# Minibinder variants against a KTSC domain-containing protein

The target was a KTSC domain-containing protein from Eubacteriales.

Target sequence: MTIIDKIYDLTYNEILTPYNLIDNLKLDNYHEIKYAKNNDGIIAEVICDVSQTRTSFYYQFNFDNFLNEIYYFEGNVKEYLFNRSAELSNLRSKFINTENCV

Starting binder sequence: NEEEDESSEESFLKLIFNRLIPKIDKALEELKNSKKFKEKIEEVKKKFEYIRKYGKPNFYSIQKLMILYVELKRIKKKDKQ

Co-folded model of the target and the binder:
Amino acid sequence: MTIIDKIYDLTYNEILTPYNLIDNLKLDNYHEIKYAKNNDGIIAEVICDVSQTRTSFYYQFNFDNFLNEIYYFEGNVKEYLFNRSAELSNLRSKFINTENCV
Amino acid sequence: NEEEDESSEESFLKLIFNRLIPKIDKALEELKNSKKFKEKIEEVKKKFEYIRKYGKPNFYSIQKLMILYVELKRIKKKDKQ
Repeated sequence: MTIIDKIYDLTYNEILTPYNLIDNLKLDNYHEIKYAKNNDGIIAEVICDVSQTRTSFYYQFNFDNFLNEIYYFEGNVKEYLFNRSAELSNLRSKFINTENCV
Repeated sequence: NEEEDESSEESFLKLIFNRLIPKIDKALEELKNSKKFKEKIEEVKKKFEYIRKYGKPNFYSIQKLMILYVELKRIKKKDKQ
């Protein structure tokens, strides 16, 4: 990684919000961000290339701009990269298991 | 014992970052014996190790890790063909 890449990392070391997704368009392999409103909040479709295959990453924010989900589709299969509910469930399960190991 | 960074605004990005690392580790392990895509897998592994060693849990690094994960999943799919 170059010094330029390190400067880029330091510049964009911020909380992920709908407003700072636009910085992805500064990267060479990113093409478009589409924002829409749905019943859960704001959804952003970030369109980029992964090994010459056009790929959409979806970011679901709630109406308070907190990120709830990141996912993509592999064919017709939805694959999560981040899911707030699953992370909370995982943390709760981990806490319960620690309590039971007495 | 709570980690000191868990209460900060960046602890959210740290969570995403730390979740992606083992996903990529697992994907690389599943491909360790692939001969068909050996050079591409090694290229991805080098990029991943750089981010693991020097990357911060920020938006830029998370995007790069997501791309690497998807690349490996797609190589796995092609390797089965």

All structures and effects on binding described here are computed predictions, presumably reasonable guesses, and none was measured.

## Glutamine in place of Tyr69

Tyr69, in the binder's fourth helix, lay against target Leu81. With glutamine there, predicted binding was essentially unchanged, and the starting design was kept. Gln69 only grazed Leu81, and the binder shifted, losing some fourth-helix packing while gaining contacts with target Glu14 and Arg84. These changes may have offset each other.

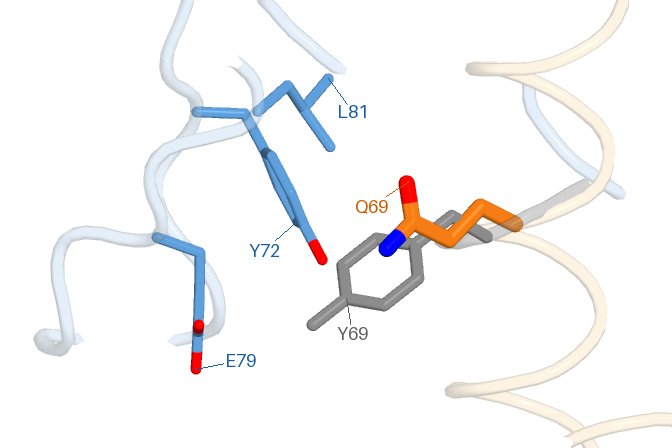
Glutamine in place of Tyr69 near target Tyr72, Glu79 and Leu81, with the old side chain gray, the new one orange and target residues blue. Throughout, dashed lines are the polar contacts of just the one model drawn; the description keeps to bonds found in a majority of the models.

## Mutations at Phe12, Leu13, Val70 and Glu71

This variant put serine in place of Phe12, phenylalanine in place of Leu13, asparagine in place of Val70 and lysine in place of Glu71. On the target, Phe12 had touched Phe82, Leu13 had met Ile15 and Leu16, Val70 had sat against Val50, Phe57 and Tyr72, and Glu71 had contacted Val50 and hydrogen-bonded to Ser51.

The result was a large predicted loss, and the variant was dropped. It could not be placed reliably on the target. Polar asparagine among Val70's hydrophobic partners was one plausible cause, though no mutation was isolated.

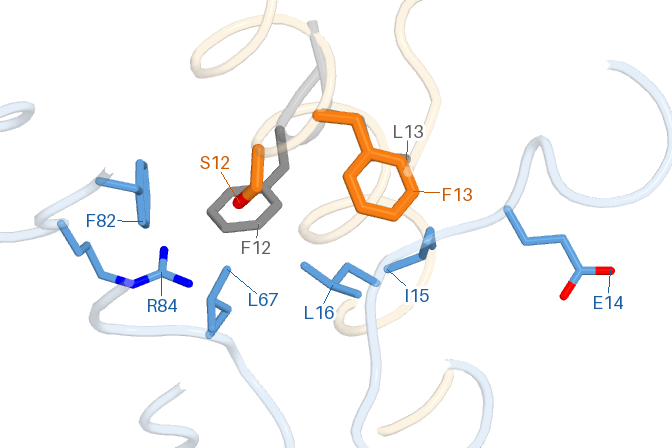
Serine in place of Phe12 and phenylalanine in place of Leu13, overlaid on the earlier pose near target Ile15, Leu16 and Phe82.

## Arginine in place of Glu10

Glu10, in the binder's first helix, had no lasting contact with the target. The variant ranked about level with the starting design, which stayed. Arg10 reached target Asp9 but formed no salt bridge, so the charge reversal seemed to add little.

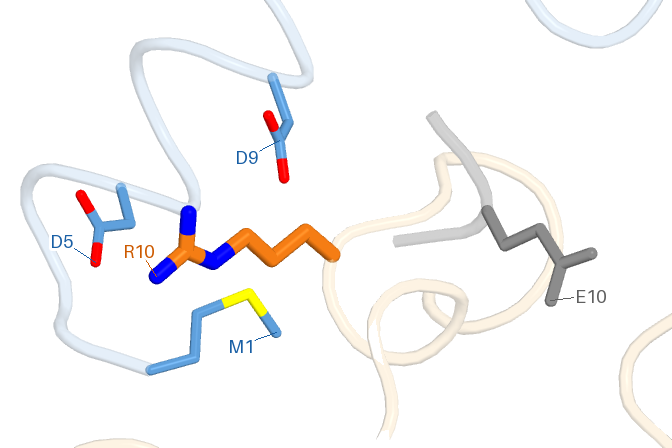
Arginine in place of Glu10 near target Met1, Asp5 and Asp9, with the old binder overlaid on the new pose.

## Tyrosine in place of Val70

The binder's Val70 nestled against Val50, Phe57 and Tyr72 on the target's strands. Predicted binding was sharply reduced, and tyrosine was rejected. No dependable pose emerged. The site probably suited a compact hydrophobic side chain and had no room for a phenol ring.

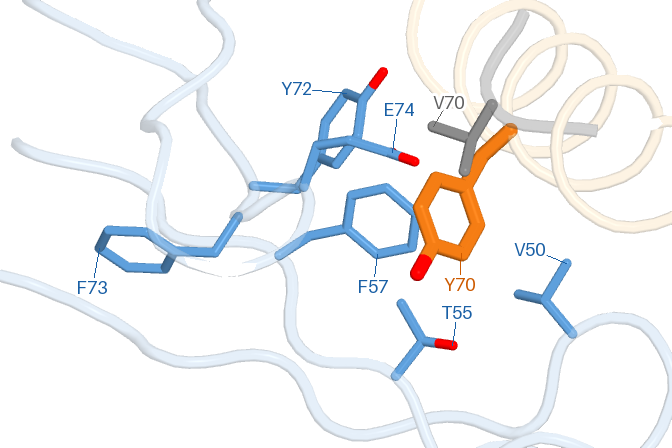
Tyrosine in place of Val70 beside target Val50, Phe57 and Tyr72.

## Alanine in place of Glu9

The binder's Glu9 rested on Ile15 in a target loop. Alanine brought no clear predicted gain or loss and was not adopted. It scarcely reached Ile15, suggesting that this contact mattered little.

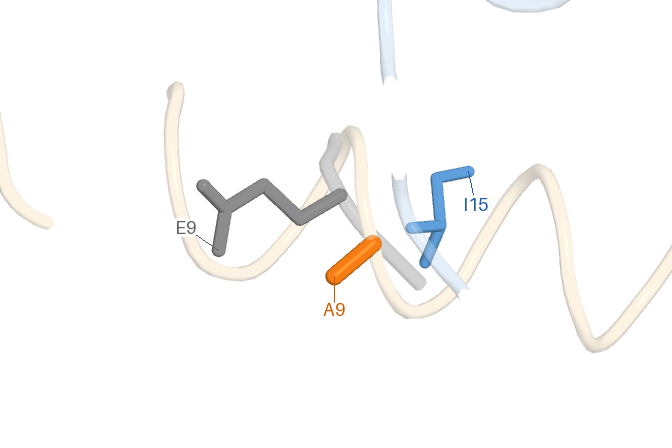
Alanine in place of Glu9 near target Ile15, with the old binder overlaid on the new pose.

## Aspartate in place of Glu71

The binder's Glu71 touched target Val50 and Ser51, hydrogen-bonding to the serine. The variant scored about the same, leaving the starting design in place. Asp71 kept the Val50 contact and the hydrogen bond, so either acid apparently could serve.

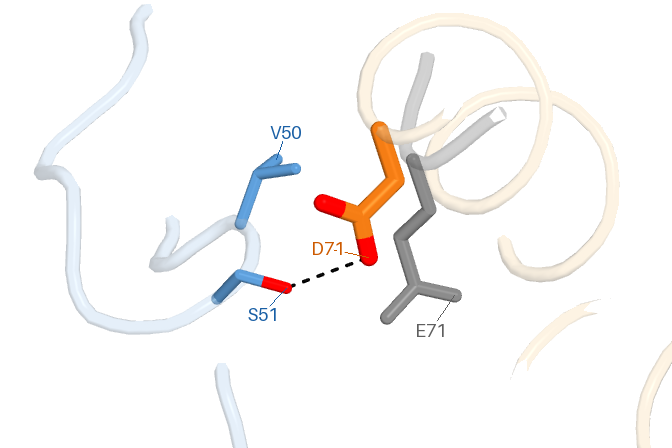
Aspartate in place of Glu71 beside target Val50 and Ser51.

## Glutamine in place of Phe59

Phe59, in the binder's fourth helix, leaned on target Leu16, Leu21 and Asn24. Predicted binding was improved, and this variant became the best design so far. Gln59 still touched Leu16 and added hydrogen bonds to target Asn24 and to both the side chain and backbone of Asn20. An amide can donate and accept hydrogen bonds, which likely suited this partly polar patch better than a phenyl ring.

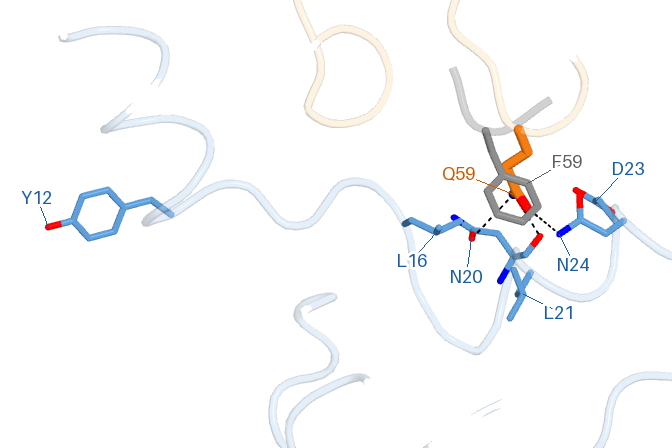
Glutamine in place of Phe59 among target Leu16, Asn20, Leu21 and Asn24.

## Mutations at Glu6, Leu13, Lys40 and Val70

The binder received glutamine in place of Glu6, lysine in place of Leu13, serine in place of Lys40 and arginine in place of Val70. Glu6 had been near the like-charged target Asp9, Leu13 had touched Ile15, Lys40 had brushed Ser51, and Val70 had occupied its hydrophobic site.

This variant scored far below the best design so far and was discarded. Its position on the target was uncertain. Long, charged arginine probably fitted poorly at position 70, although the other mutations may have contributed.

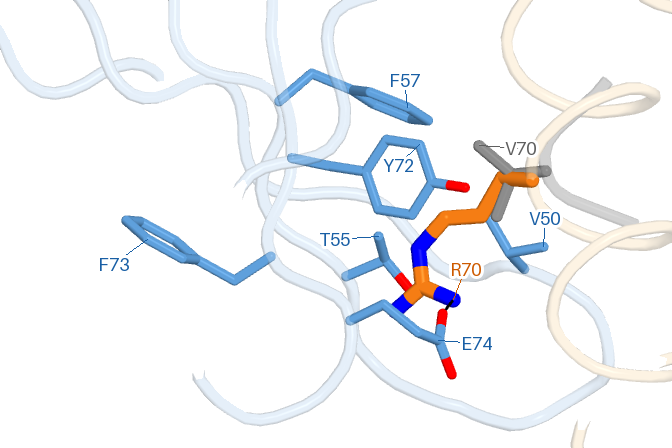
Arginine in place of Val70 beside target Val50, Phe57 and Tyr72.

## Mutations at Glu4, Leu15, Leu20 and Arg74

The mutations were glutamine in place of Glu4, isoleucine in place of Leu15, phenylalanine in place of Leu20 and lysine in place of Arg74. Glu4 and Leu20 had skimmed target Met1 and Leu81, respectively, and Leu15 had touched Leu10. Arg74 had contacted target Thr53, hydrogen-bonded to Thr55 and formed a salt bridge with Glu74.

Predicted binding was much weaker, so none was kept. Ile15 met target Lys6 and Leu10, and Phe20 met Leu81, but Lys74 touched only Val50. Losing arginine's polar links may have outweighed the new packing, though that mutation was not tested alone.

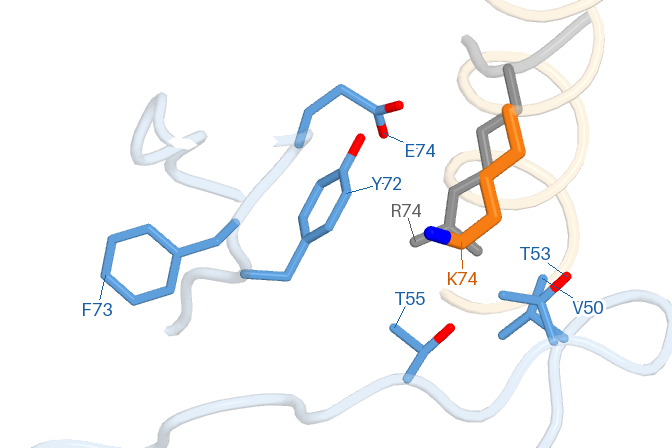
Lysine in place of Arg74 near target Val50, Thr55 and Glu74.

## Asparagine in place of Gln63

The binder's Gln63 contacted target Asn24, Leu27 and Tyr30 and hydrogen-bonded to Tyr30 and Tyr59. Predicted binding held steady, and glutamine was retained. Asn63 bonded to target Asn24 and Tyr59, so the shorter amide seemingly traded one partner for another.

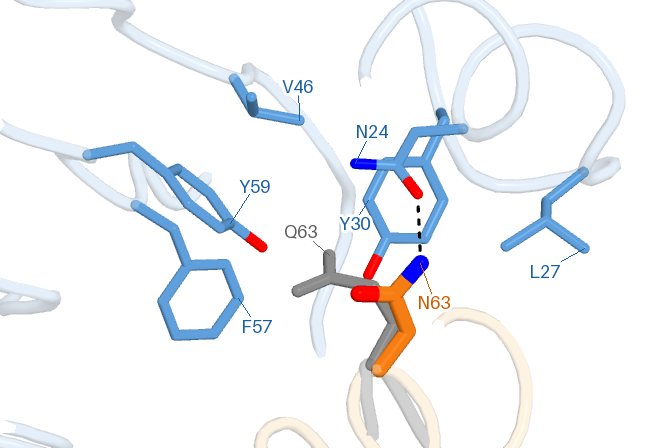
Asparagine in place of Gln63 among target Asn24, Leu27, Tyr30 and Tyr59.

## Mutations at Lys23, Tyr60, Ile67 and Arg74

This variant carried tyrosine in place of Lys23, isoleucine in place of Tyr60, threonine in place of Ile67 and phenylalanine in place of Arg74. On the target, Lys23 had grazed Tyr80 and Leu81, Tyr60 had touched Asp23 and Leu27, Ile67 had met Tyr30 and Val50, and Arg74 had bonded to Thr55 and Glu74.

It ranked far lower and was set aside. The binder sat differently: Tyr23 and Ile60 had no persistent contacts, Thr67 met target Leu27, and Phe74 lay against Val50, Thr55, Phe57 and Tyr72. Giving up both the salt bridge and Ile67's hydrophobic packing may have unsettled the original pose.

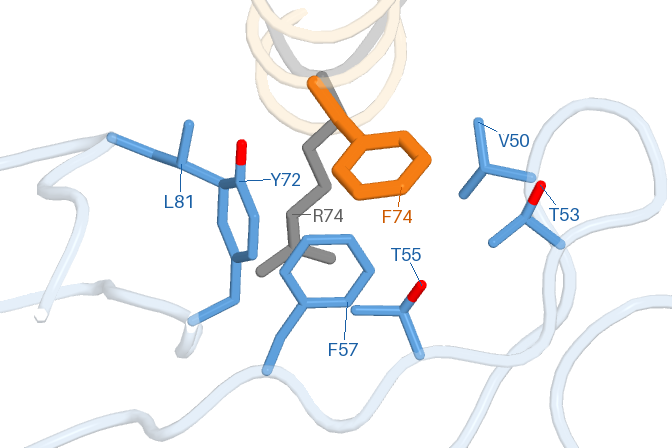
Phenylalanine in place of Arg74 near target Val50, Thr55, Phe57 and Tyr72, with the old binder overlaid on the new pose.

## Asparagine in place of Phe12

Phe12, in the binder's second helix, now touched target Leu10, Ile15, Leu67, Phe82 and Arg84. Asparagine gave a predicted gain and was carried forward. Asn12 contacted target Ile15 and Leu16 and hydrogen-bonded to the Leu16 backbone, while the binder's Gln63 gained a bond to Asn24. Pairing a small amide with the loop backbone may have been worth more than the ring's broad packing.

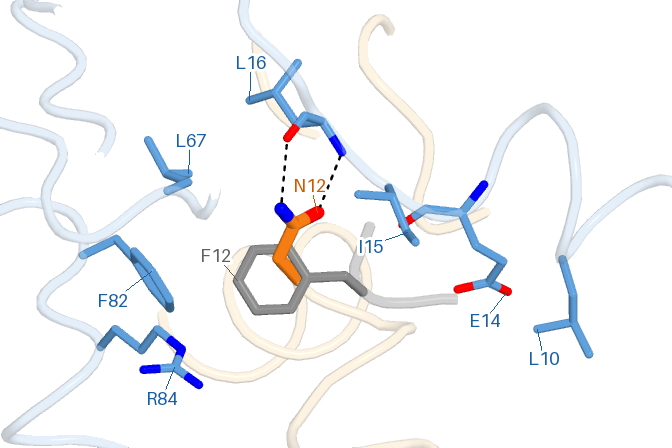
Asparagine in place of Phe12 near target Leu10, Ile15, Leu16 and Phe82.

## Mutations at Glu9, Leu15, Lys23 and Tyr60

The binder received glutamine in place of Glu9, tyrosine in place of Leu15, methionine in place of Lys23 and valine in place of Tyr60. Glu9 and Leu15 had only brushed target Ile15 and Phe82, respectively. Lys23 had touched target Leu81 and bonded to the Tyr80 backbone, and Tyr60 had rested on Leu27.

Predicted binding was stronger, making this the best design so far. Tyr15 lay against target Leu10, Ile15 and Phe82 and hydrogen-bonded to Glu87. Met23 and Val60 kept the Leu81 and Leu27 contacts, while Gln9 had no stable partner. Tyrosine's combination of ring packing and a hydroxyl offered a plausible explanation, but the credit belonged to the whole set.

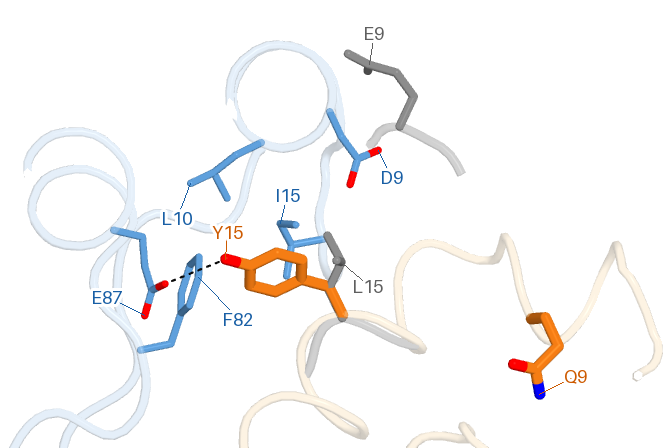
Tyrosine in place of Leu15 and glutamine in place of Glu9 near target Leu10, Ile15, Phe82 and Glu87, with the old binder overlaid on the new pose.

## Alanine in place of Met66

The binder's Met66 spanned target Phe57, Tyr59 and Leu81. Predicted binding was about unchanged, and methionine stayed. Ala66 reached only Phe57, but the binder's Leu20 picked up Leu81, perhaps compensating.

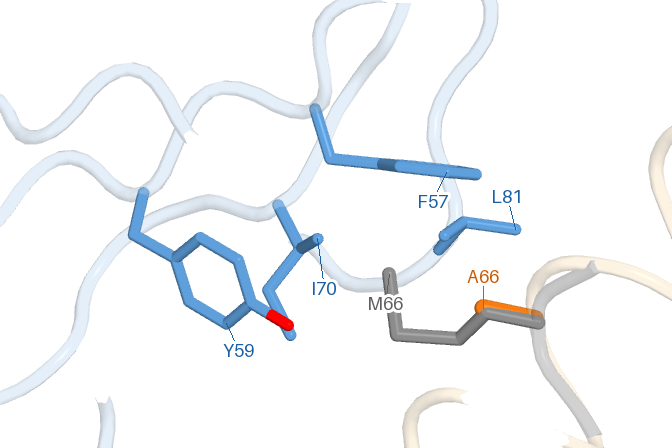
Alanine in place of Met66 near target Phe57, Tyr59 and Leu81.

## Valine in place of Ala27

Ala27, in the binder's second helix, made no steady target contact. The variant ranked alongside the best design so far and did not replace it. Val27 also stayed clear of the target, which probably explained the neutral result.

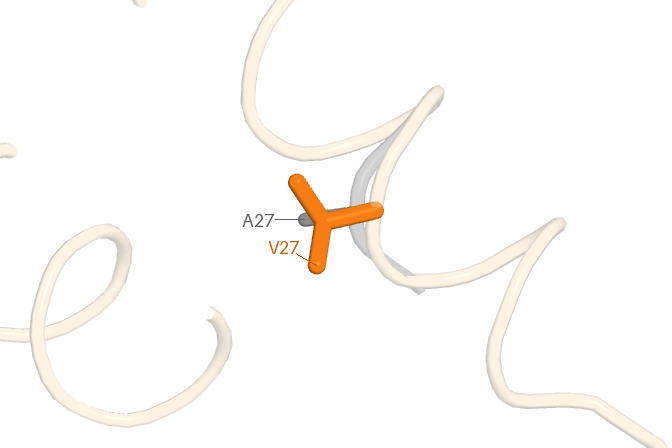
Valine in place of Ala27, with no target residue close enough to draw.

## Mutations at Ile16, Tyr69, Glu71 and Arg74

This variant combined leucine in place of Ile16, glutamine in place of Tyr69, aspartate in place of Glu71 and glutamate in place of Arg74. Ile16 had contacted target Ile15, Leu67, Ile70 and Phe82. Tyr69 had touched target Leu81, Glu71 had met Val50 and Ser51, and Arg74 had bonded to Thr55 and Glu74.

A predicted loss followed, and the variant was dropped. The binder's Leu16 kept only Ile70 and Phe82, and its new Glu74 faced the target's Glu74, exchanging a salt bridge for like charges. Gln69 and Asp71 had each been neutral earlier, so repulsion and reduced packing were the likelier causes.

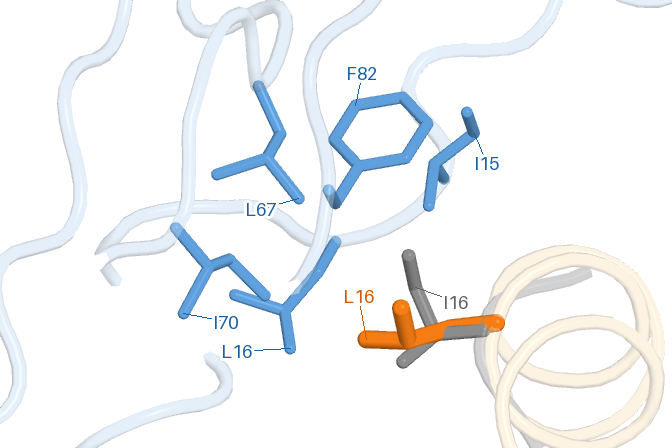
Leucine in place of Ile16 near target Ile15, Leu67, Ile70 and Phe82.

## Lysine in place of Arg19

Arg19, in the binder's second helix, formed a salt bridge with target Glu87. The variant scored about the same and was not adopted. Lys19 preserved the bridge and also touched target Phe82, suggesting that either positive side chain sufficed.

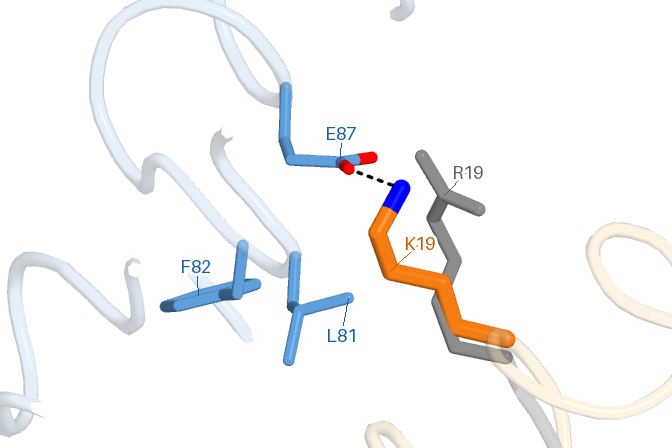
Lysine in place of Arg19 beside target Phe82 and Glu87.

## Mutations at Asn12, Lys40, Gln59 and Gln63

The mutations were glutamine in place of Asn12, glutamate in place of Lys40, leucine in place of Gln59 and asparagine in place of Gln63. Asn12 by now only skimmed target Asn13, Ile15 and Leu16, and Lys40 had no regular partner. Gln59 had hydrogen-bonded to target Asn24 and Tyr59, and Gln63 to Tyr30 and Tyr59.

Predicted binding was reduced, and the variant was rejected. Gln12 grazed target Phe66 and Leu67, Glu40 found no partner, and Asn63 bonded to Asn24. Leu59 touched target Leu16 and Leu21 without hydrogen bonds. This echoed the earlier preference for glutamine over phenylalanine, although leucine's share of the loss was not isolated.

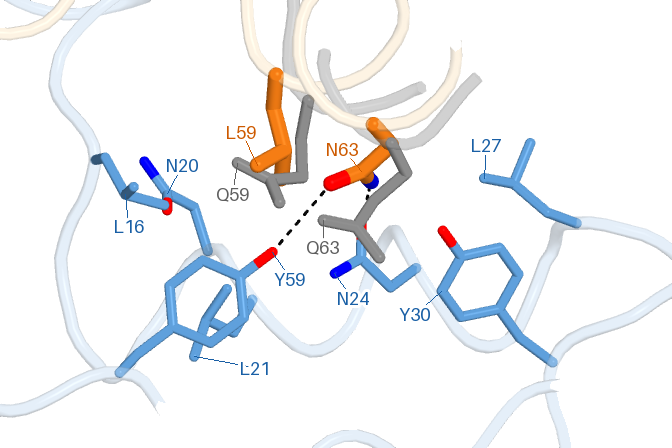
Leucine in place of Gln59 and asparagine in place of Gln63 near target Leu16, Leu21, Asn24, Tyr30 and Tyr59.

## The final design

The overall best design carried Gln9, Asn12, Tyr15, Met23, Gln59 and Val60. It ranked far higher than the start, with a confidently predicted interface.

Final binder sequence: NEEEDESSQESNLKYIFNRLIPMIDKALEELKNSKKFKEKIEEVKKKFEYIRKYGKPNQVSIQKLMILYVELKRIKKKDKQ

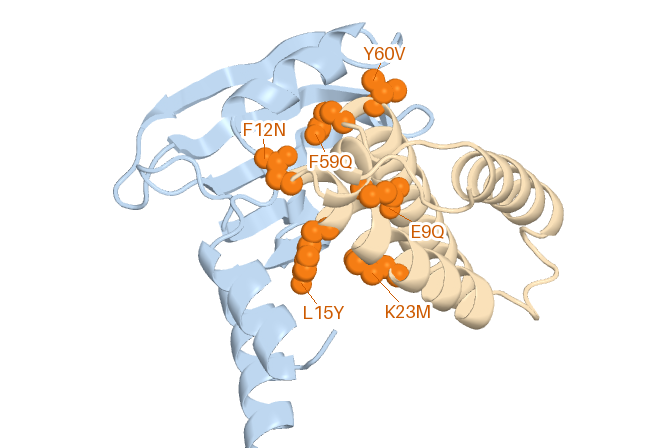
The final complex, with the target pale blue, the binder pale orange and side chains that differ from the start as orange spheres.

## What the predictions favored for this target

On the binder's fourth helix, the predictions favored compact, hydrophobic Val70 against target Val50, Phe57 and Tyr72, with Ile67 nearby on Tyr30 and Val50. They favored amides at binder positions 59 and 63, facing target Asn24, Tyr30 and Tyr59, and Arg74 paired with target Thr55 and Glu74.

On the second helix, the favored arrangement had small, polar Asn12 beside the target loop and Tyr15 and Ile16 on the hydrophobic surface around target Ile15 and Phe82. Target Glu87 was met by Tyr15's hydroxyl and a positive charge at binder position 19. Binder positions 9, 10, 27, 66 and 69 tolerated the single mutations tried, and position 71 accepted either acid.

The predictions argued against bulky or polar side chains at binder position 70, purely hydrophobic ones at 59, and replacing Arg74. The evidence for Arg74, Ile67, Tyr15 and Ile16 came only from combined mutations and was therefore less certain.